The surface this nanobody covers on its target, a uracil-DNA glycosylase-like domain-containing protein from Gammaproteobacteria, is built from helices, strands and loops. It mixes acidic and basic side chains with asparagines and exposed hydrophobic residues.

Target sequence: MQAQKYLNLLNQLKVSKYRNSSQSLCCFNAQKGSEYNNNLMVVGRAVNSWHHEFELNNLNVESMVEEVFRQPTTFECPLKWVEDSWGSQEGYNTKSSAFWRVIKQVSQRLNEASSTTGWASKIVWSNLYKIAPSITGNPSDSLCDKQFTYCNELLLAEIIEYRPRVIVFFTGLNWFNGFLNEAVSLSSNKEHSLVEAHGVLKINDKDVKIIIAKHPQGKPEAEMIHEILTIASVT

Starting nanobody: QWQLVESGGGLVQAGGSLRLSCTASGFPVSKFFMGWYRQTAGNEREWVAFINSRGHLLYADSVKGRFTISRDNAKNTVYLQMNSLKPEDTAVYYCAAQKRDDDEESWGQGTPVTVSS

A model of the two together, with the target as the first chain:
């Protein structure tokens, strides 16, 4: 269960010797679209400025886990905000994100969804690292070290629960390195490829296709989408 | 500017071993995603092994169990220990460096390795 593993994550972080205890942090958990069809899971590095903010010296672990996994009072898709904020002039504009632009195209092509709606509701969105700064930046190496083992266990639990056909990591090999350990077999790719590696993860007698792409920001998006789809379409 | 210098390449018989070294200047290897690529004739370079700033290791399937990447932060050097070498390991081996949060890479000049059958 993800909630129990998340509780273990926060307990580990709280009892660790992580010295930046006054830093404001946030808690991310995997977001499953309401129309998810077991086809595509997308994974980023981490997300700063997410919800569920805390400081370690004030953390109530059980209360935070309840908040992170609390069912909303509405039954709207957890990823509805991605499409609703597309091109928004108020708050965060998801169209400004290379991450979301590439995911839109990949989801639409793999799910044959309409070009205007529904593409975000058909995916699972996760991140390698669940705990990140509330304001800016990726988690530091120290913060990554303290959470790594439990984030790796959470990633495996997410994959077992959501049973995707394809997982695309938009993390680069740099950030992916260490996750899934010996459970995945990876082919090397050429230096100029935007997909840096791909392979198969074997879980419970099922094969999950793994694609590790560079982070999309600043990359030729059409080429990245093409490379991802070429691999994702092969059986 | 950033510089990477590879050494340790040469001719070796199949089943033999070599140790490649990559010494960096201008930046600390401990803060970078460091790795090795190789290039066979007529092909683009392909990655072989990586070590990230947190010390996690990654190997291509073709070398797993035979190659070991490591680093010595005091010498600002990354190593590739290559054991049980095969003729298909014949290539020019390149050291590469990438910032933790950036995909831009710096490259060395390469060190040739020939594995005779």
């Amino acid at each position: 269960m993800q909630a129990q593993k998340y509780l273990n994550l926060l307990n580990q972080l709280k009892v660790s010797k992580y010295r930046n205890s006054s830093q404001s942090l946030c808690c991310f958990n995997a977001q499953k679209g309401s129309e998810y069809n077991n086809n595509l899971m997308v994974v980023g590095r981490a997300v700063n400025s997410w919800h569920h903010e805390f400081e370690l010296n004030n953390l109530n672990v059980e209360s935070m886990v309840e908040e992170v996994f609390r069912q909303p009072t509405t039954f709207e898709c957890p990823l509805k905000w991605v499409e609703d904020s597309w091109g928004s002039q108020e708050g965060y504009n998801t169209k400004s994100s290379a991450f979301w632009r590439v995911i839109k195209q990949v989801s639409q092509r793999l799910n044959e969804a309409s070009s205007t709606t529904g593409w975000a509701s058909k995916i699972v969105w996760s991140n390698l690292y669940k705990i990140a700064p509330s304001i800016t930046g990726n988690p530091s190496d120290s913060l990554c070290d303290k959470q790594f083992t439990y984030c790796n266990e959470l990633l495996l639990a997410e994959i077992i629960e959501y049973r995707p056909r394809v997982i695309v990591f938009f993390t680069g090999l740099n950030w992916f390195n260490g996750f899934l350990n010996e459970a995945v077999s990876l082919s090397s790719n050429k230096e100029h490829s935007l997909v840096e590696a791909h392979g198969v993860l074997k879980i419970n007698d099922k094969d999950v296709k793994i694609i590790i792409a560079k982070h999309p920001q600043g990359k030729p998006e059409a080429e990245m989408i093409h490379e991802i789809l070429t691999i994702a379409s092969v059986t | 500017q950033w510089q990477l210098v590879e050494s340790g390449g040469g001719l070796v018989q199949a089943g033999g071993s070599l140790r490649l070294s990559c010494t960096a200047s201008g930046f600390p290897v401990s803060k970078f995603f460091m790795g090795w690529y190789r290039q066979t004739a007529g092909n683009e370079r392909e990655w072989v092994a990586f070590i990230n700033s947190r010390g996690h290791l990654l190997y291509a399937d073709s070398v797993k169990g035979r190659f070991t990447i490591s680093r010595d932060n005091a010498k600002n050097t990354v190593y590739l220990q290559m054991n049980s070498l095969k003729p298909e390991d014949t290539a020019v081996y390149y050291c590469a460096a990438q910032k933790r949060d950036d995909d831009e890479e710096s490259w060395g000049q390469g060190t040739p390795v020939t594995v005779s059958s």

All structures and changes in binding described here come from computation, not experiment. Numbering runs sequentially along each chain and follows no antibody scheme. Substitutions are always in the binder, and residues numbered above 117 always belong to the target. Each mutant is made from, and compared with, the current lead, the best design up to that point.

## Positions 33 and 53

What happens on changing Phe33 to Leu in CDR1 and Ser53 to Lys in CDR2, when the ring rests against the target's Leu173, Asn174 and Asn177 and the serine hydrogen-bonds to Asp141?

Predicted affinity is higher, and this mutant becomes the current lead. Leu33 touches only Asn174, but Lys53 forms salt bridges with Asp141 and Asp145, and the binder's Arg54 now reaches Asp145 and Phe148. Added positive charge probably suits this acidic helix, though the two substitutions come together.

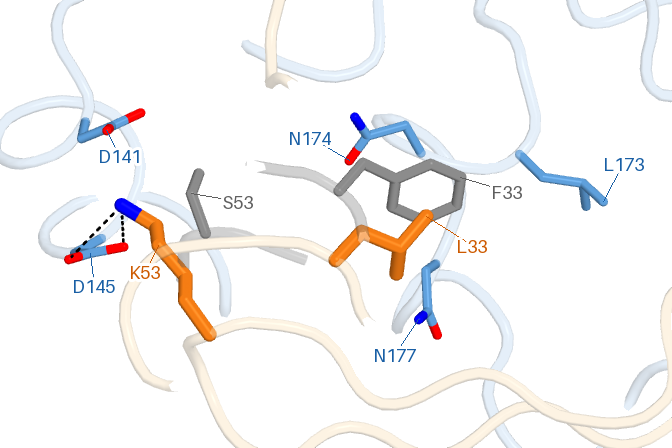
Phe33 to Leu and Ser53 to Lys, old side chains in gray and new in orange, with the target's Asp141, Asp145, Leu173, Asn174 and Asn177 in blue. Each close-up shows one of several predicted models, with close polar atoms joined by dashes; a bond that most other predictions lack is treated as absent in the text.

## Positions 56 and 100

His56 in CDR2 lies against the target's Phe148 and Gly178, while Arg100 in CDR3 pairs with Asp141, touches Trp175 and hydrogen-bonds to the Pro139 backbone. How do His56 to Ile and Arg100 to Asp fare?

The mutant scores far below the current lead. Ile56 keeps the histidine's contacts, but Asp100 sets a negative charge beside Asp141 and loses the bond to Pro139. Trading attraction for repulsion likely contributes.

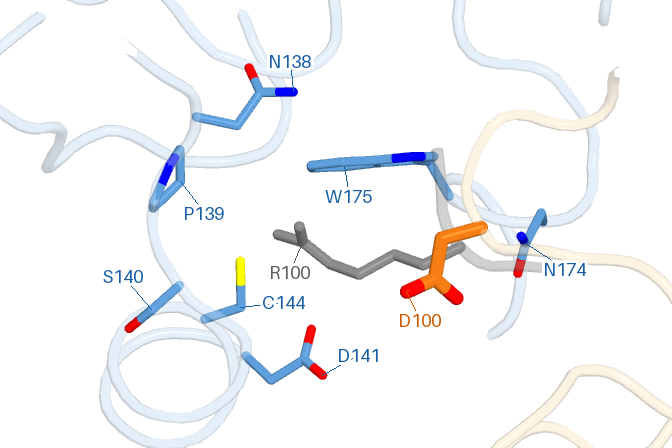
Arg100 to Asp, near the target's Pro139, Asp141, Asn174 and Trp175.

## Positions 51 and 100

What about Arg100 to Tyr, altering that same partner of Asp141, along with Ile51 to Gln at a CDR2 position that only grazes the target's Asn177?

Predicted affinity is lower. Gln51 remains marginal, Tyr100 finds no lasting contact, and the binder's Lys53 loses its bridge to Asp145. The missing arginine contacts may contribute, as may a polar residue at 51 unsettling CDR2.

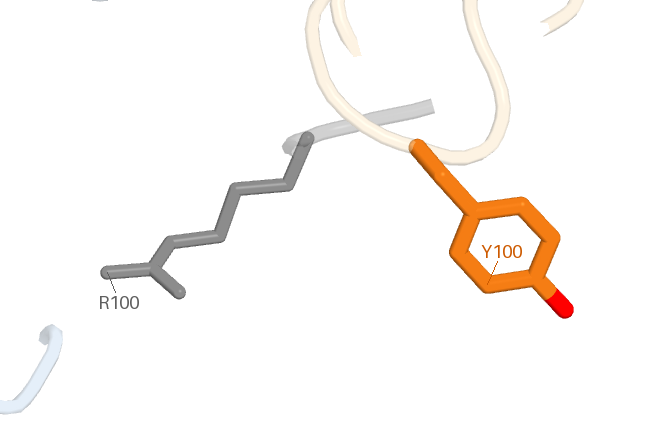
Arg100 to Tyr, with the old binder laid onto the new pose and no target residue close enough to draw.

## Positions 54 and 105

Arg54 in CDR2 hydrogen-bonds to the target's Tyr129, pairs with Asp145 and leans on Phe148, while Glu105 in CDR3 sits near the like-charged Glu191. What follows from Arg54 to Ile with Glu105 to Asn?

This pair scores below the current lead. Ile54 merely touches Asp145, Lys53 loses its bridge to that residue, and Asn105 has no stable partner. Losing these polar contacts seems to outweigh any relief from repulsion.

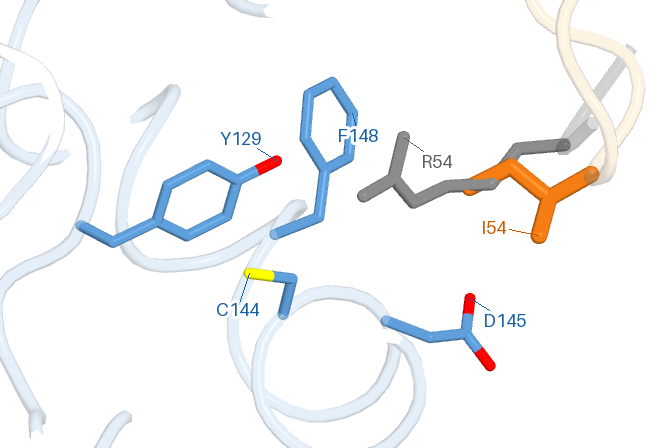
Arg54 to Ile, beside the target's Tyr129, Cys144, Asp145 and Phe148.

## Positions 33 and 100

Leu33 touches only the target's Asn174, whereas Arg100 engages Pro139, Asp141, Asn174 and Trp175. Where do Leu33 to Gln and Arg100 to Tyr leave the design?

It scores above the current lead, and both substitutions are carried forward. Gln33 stays against Asn174 and adds a hydrogen bond to Asn177, while the binder's Phe50 gains contact with Leu173, and His56 and Leu58 with Asn177. Tyr100 only brushes Asn174. An amide well matched to the asparagines plausibly helps, though its effect is not isolated.

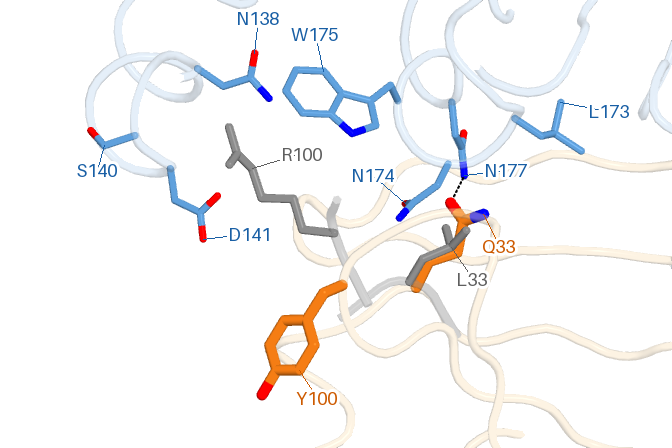
Leu33 to Gln and Arg100 to Tyr, with the target's Asp141, Asn174, Trp175 and Asn177.

## Positions 32 and 56

Phe32 in CDR1 has no lasting target contact, and His56 now meets Phe148, Asn177 and Gly178. What is the effect of Phe32 to Val plus His56 to Asn?

Predicted affinity is about the same, so the current lead stays. Val32 remains out of contact. Asn56 leaves Phe148 but bonds to Asn177 through its backbone, and the binder's Arg54 takes up Phe148, which may even out the exchange.

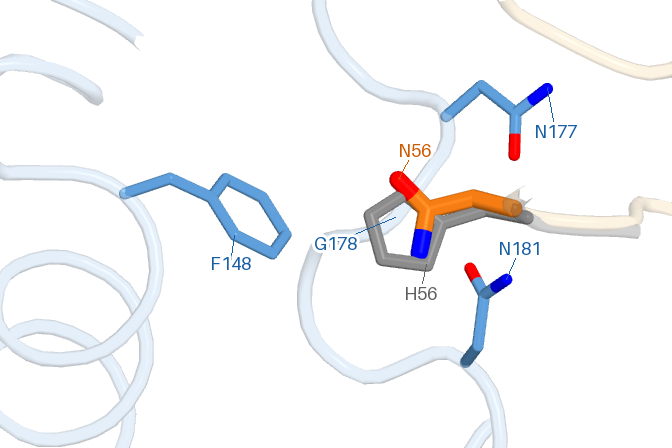
His56 to Asn, beside the target's Phe148, Asn177, Gly178 and Asn181.

## Positions 50 and 58

In CDR2, Phe50 rests on the target's Leu173, and Leu58 sits among Leu173, Asn177 and Leu186. How does the design respond to Phe50 to Tyr and Leu58 to Phe?

Predicted affinity is much lower. Both residues keep their partners and Phe58 adds Phe176, yet the binder's Asn52 and His56 lose packing against Asn177, and Glu44 loses a hydrogen bond to His192. Extra bulk may displace the surrounding interface, though neither substitution can be blamed alone.

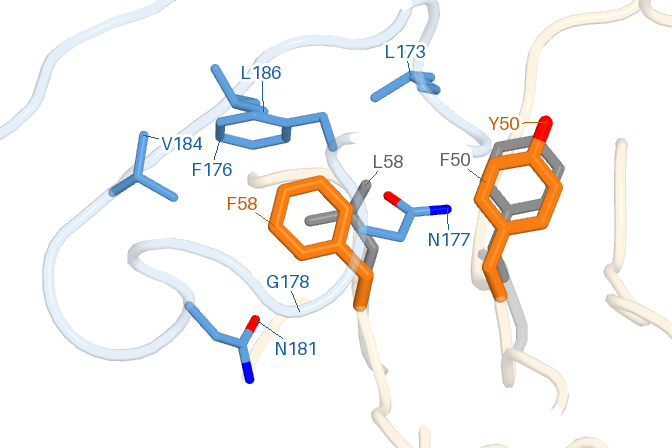
Phe50 to Tyr and Leu58 to Phe, with the target's Leu173, Phe176, Asn177 and Leu186.

## Positions 33 and 53 revisited

Gln33 contacts the target's Asn174 and Asn177, and Lys53 pairs with Asp141. What if both return to their starting identities, Gln33 to Phe and Lys53 to Ser?

The mutant scores about level with the current lead and is not kept. Ser53 has no firm contact, but Phe33 spreads across Leu173, Asn174 and Asn177, and the binder's Trp47 and Lys99 gain backbone hydrogen bonds. These gains may offset the lost polar contacts.

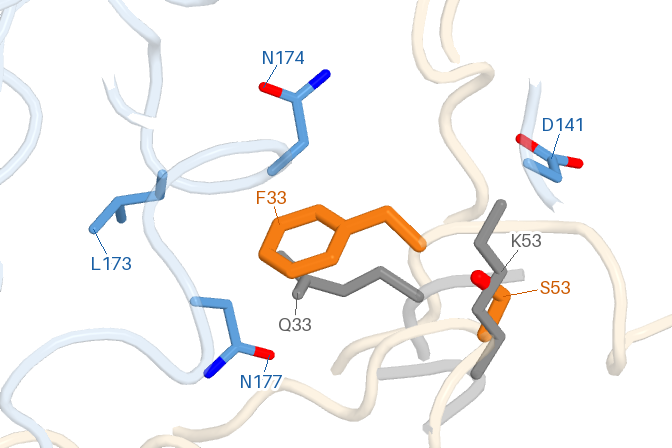
Gln33 to Phe and Lys53 to Ser, with the target's Asp141, Leu173, Asn174 and Asn177.

## Positions 58 and 102

Leu58 nestles against Leu173, Asn177 and Leu186. Asp102 in CDR3 pairs with the target's Arg45 and touches Lys214, close to the acidic Glu196. What comes of Leu58 to Glu with Asp102 to His?

The result scores far below the current lead. The binder cannot be placed reliably on the target, so its new contacts are unknown. Burying a charge among leucines and removing a salt bridge could each be costly.

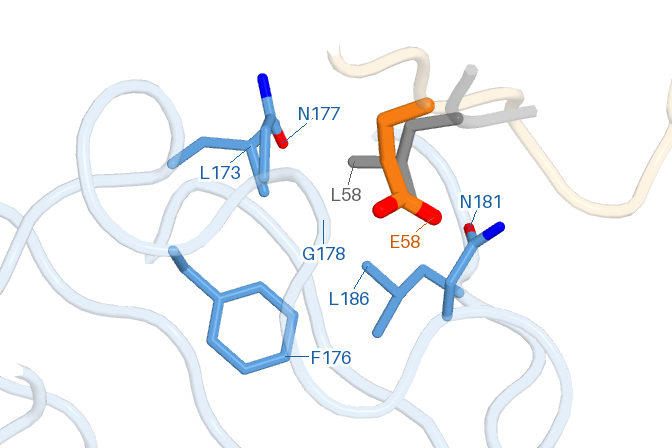
Leu58 to Glu, with the target's Leu173, Phe176, Asn177 and Leu186.

## Positions 33, 53 and 56

Gln33 bonds to Asn177, Lys53 pairs with Asp141, and His56 lies on Phe148, Asn177 and Gly178. What happens when Gln33 to Phe, Lys53 to Ser and His56 to Asn are combined?

Predicted affinity is essentially unchanged, and the current lead holds. Phe33 again reaches Leu173, Ser53 is idle, and Asn56 bonds to Asn177 through its backbone while the binder's Arg54 covers Phe148. The earlier trade-offs appear to balance in combination too.

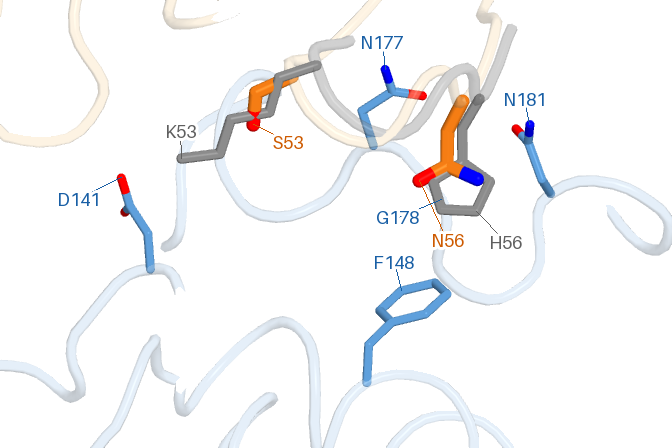
His56 to Asn and Lys53 to Ser, with the target's Asp141, Phe148, Asn177 and Gly178.

## Positions 33 and 102

With Gln33 hydrogen-bonded to Asn177 and Asp102 bridged to the target's Arg45, how do Gln33 to Thr and Asp102 to Tyr compare?

Predicted affinity is lower. Thr33 hydrogen-bonds to Asn174 instead of Asn177, and Tyr102 makes no sustained contact. The basic patch around the target's Arg45 probably prefers a carboxylate, although the shorter residue at 33 may also matter.

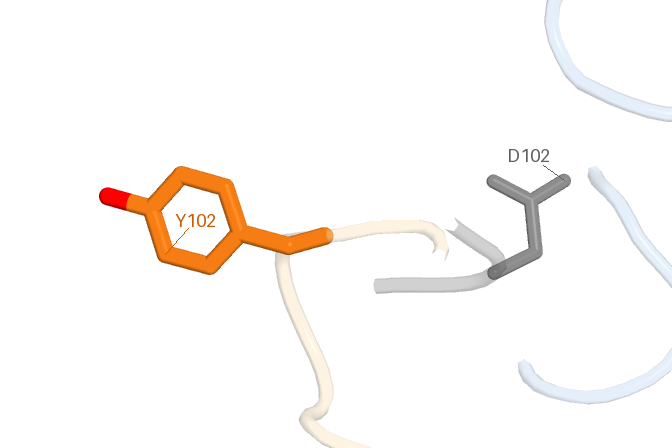
Asp102 to Tyr, with the old binder laid onto the new pose and no target residue near enough to draw.

## Positions 52 and 102

Asn52 in CDR2 rests against Asn177 and hydrogen-bonds to its backbone. What if Asn52 to Met accompanies Asp102 to Tyr, again replacing the partner of the target's Arg45?

This mutant scores far below the current lead. No trustworthy bound arrangement emerges, so contacts cannot explain the drop. Since the previous Tyr102 mutant could still be placed, a longer side chain at 52 that lacks the amide may add to the harm.

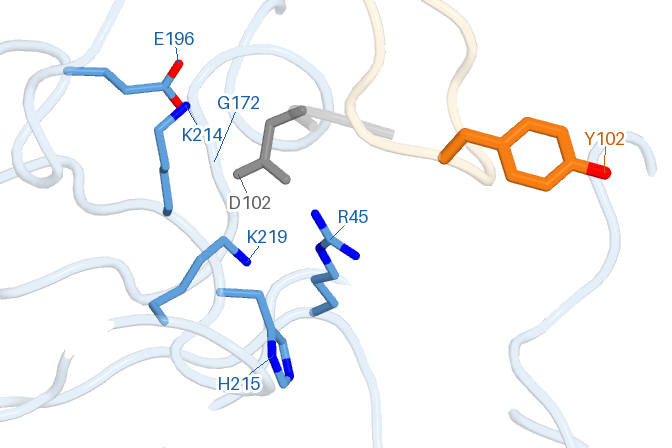
Asp102 to Tyr, with the mutant laid onto the earlier design's pose near the target's Arg45, Glu196, Lys214 and Lys219.

## Positions 33, 53 and 56 revisited

How do Gln33 to Leu, Lys53 to Ser and His56 to Asn fare, replacing partners of Asn177, Asp141 and Phe148 respectively?

Predicted affinity is far lower. Leu33 reaches only Asn174, Ser53 just grazes it, and Asn56 keeps the histidine's neighbours, while the binder's Arg54 loses its bridge to Asp145. This mutant differs from the earlier, neutral triple only in having Leu rather than Phe at 33, so in this setting that choice is decisive. Leucine probably falls short because it offers neither the ring's broad packing nor glutamine's hydrogen bond.

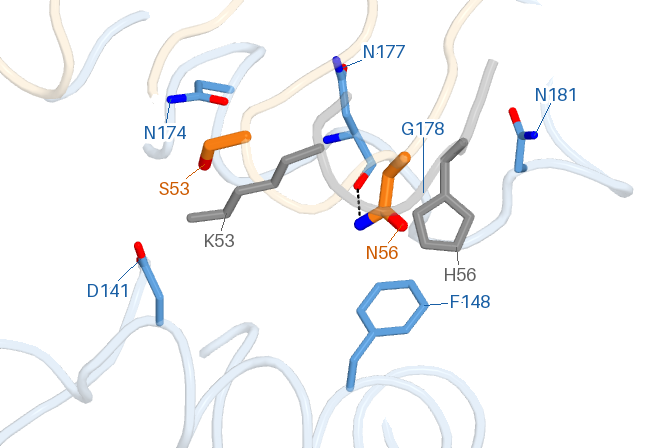
His56 to Asn and Lys53 to Ser, beside the target's Asp141, Phe148, Asn174 and Asn177.

## Positions 56, 100 and 104

His56 meets Phe148, Asn177 and Gly178, Tyr100 only brushes Asn174, and Glu104 in CDR3 has no regular partner. What results from His56 to Asn, Tyr100 to Arg and Glu104 to Asp?

The mutant scores above the current lead and replaces it. Arg100 regains its salt bridge with Asp141, its bond to the Pro139 backbone and its contact with Trp175. Asn56 bonds to Asn177 through its backbone, Asp104 stays out of contact, and the binder's Trp47 gains contacts with Leu186 and Ser188. The restored arginine is a plausible contributor, though the three effects are not separated.

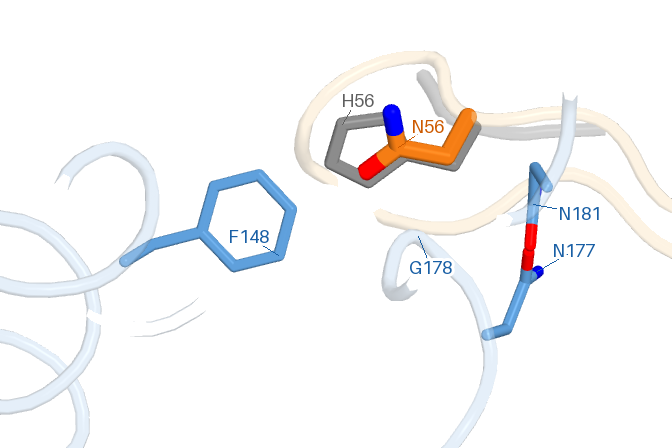
His56 to Asn, with the target's Phe148, Asn177, Gly178 and Asn181.

## Positions 54 and 100

Arg54 engages Tyr129, Asp145 and Phe148, and Arg100 holds Pro139, Asp141 and Trp175. What do Arg54 to Tyr and Arg100 to Leu bring?

They bring lower predicted affinity. Tyr54 hydrogen-bonds to Asp145 and Leu100 still lies against Trp175, but both salt bridges are gone. Neutral side chains seem a poorer match for this acidic helix.

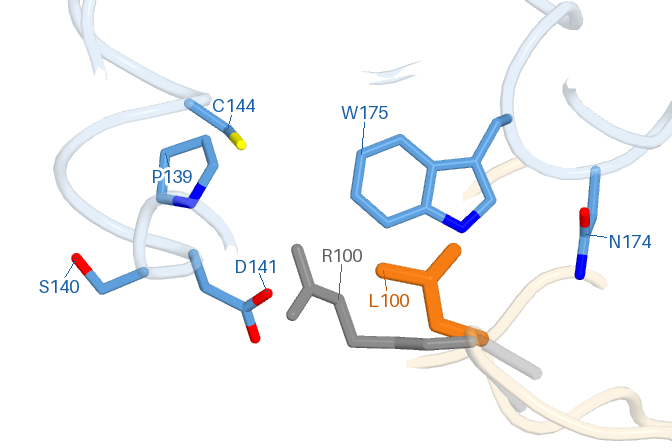
Arg100 to Leu, near the target's Pro139, Asp141, Asn174 and Trp175.

## Positions 51 and 54

Ile51 skims Asn177, while Arg54 spans Tyr129, Asp145 and Phe148. Where do Ile51 to Met and Arg54 to Ser place the design?

It scores below the current lead. Met51 is just as peripheral, Ser54 scarcely reaches Asp145, and the binder's Trp47 and Asp61 lose contacts with the strand around Leu186. Serine is probably too short to stand in for arginine, although Met51 may share the cost.

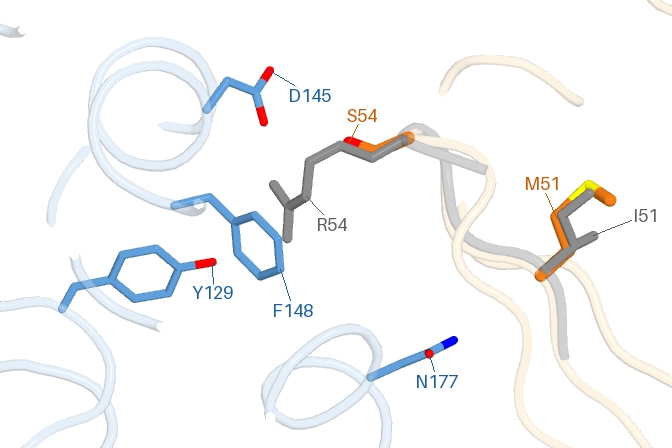
Arg54 to Ser and Ile51 to Met, with the target's Tyr129, Asp145, Phe148 and Asn177.

## Positions 54 and 103

With Arg54 in those same contacts and Asp103 in CDR3 bridged to the target's Lys214, what is the effect of Arg54 to Lys and Asp103 to Lys?

Predicted affinity is lower. Lys54 keeps Asp145 and Phe148 but loses the hydrogen bond to Tyr129, and Lys103 finds no lasting partner. Charge alone may not replace arginine at 54, and a positive residue at 103 likely suits the nearby target lysine poorly.

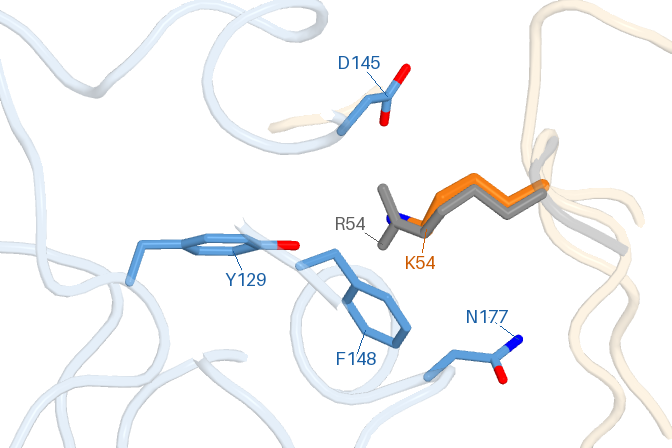
Arg54 to Lys, beside the target's Tyr129, Asp145, Phe148 and Asn177.

## The resulting design

The best design overall is the mutant that combines His56 to Asn, Tyr100 to Arg and Glu104 to Asp. Its net changes from the start are Phe33 to Gln, Ser53 to Lys, His56 to Asn and Glu104 to Asp. Its predicted affinity is far higher than the starting nanobody's, and its interface is modelled with confidence.

Final nanobody: QWQLVESGGGLVQAGGSLRLSCTASGFPVSKFQMGWYRQTAGNEREWVAFINKRGNLLYADSVKGRFTISRDNAKNTVYLQMNSLKPEDTAVYYCAAQKRDDDDESWGQGTPVTVSS

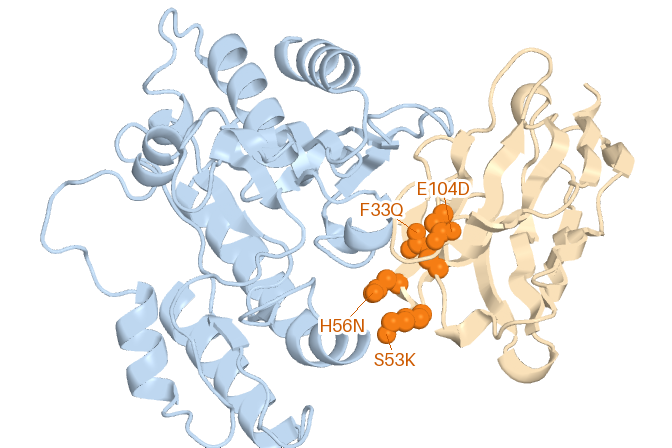
The whole final complex, target in pale blue and binder in pale orange, with side chains that differ from the start as orange spheres.

The predictions favor positive side chains facing the target's Asp141 and Asp145, above all arginine at binder positions 54 and 100. Lysine at 53 fits there too, although serine does about as well when paired with Phe33. Toward the target's Arg45, Lys214 and Lys219, they favor aspartates at 102 and 103.

At the centre, the target's Leu173, Asn174 and Asn177 are best met by Gln or Phe at 33, Phe at 50, Asn at 52 and Leu at 58, with His or Asn at 56. The binder's framework residues Glu44, Arg45, Trp47 and Asp61, never varied, extend the interface over the neighbouring strands and loop.

Because the substitutions come in groups, most warnings are inferences. The predictions argue against an acid at 100, a base at 103, replacing Arg54, Asn52 or Asp102, extra bulk or charge around 50 and 58, and leucine at 33 alongside Ser53 and Asn56.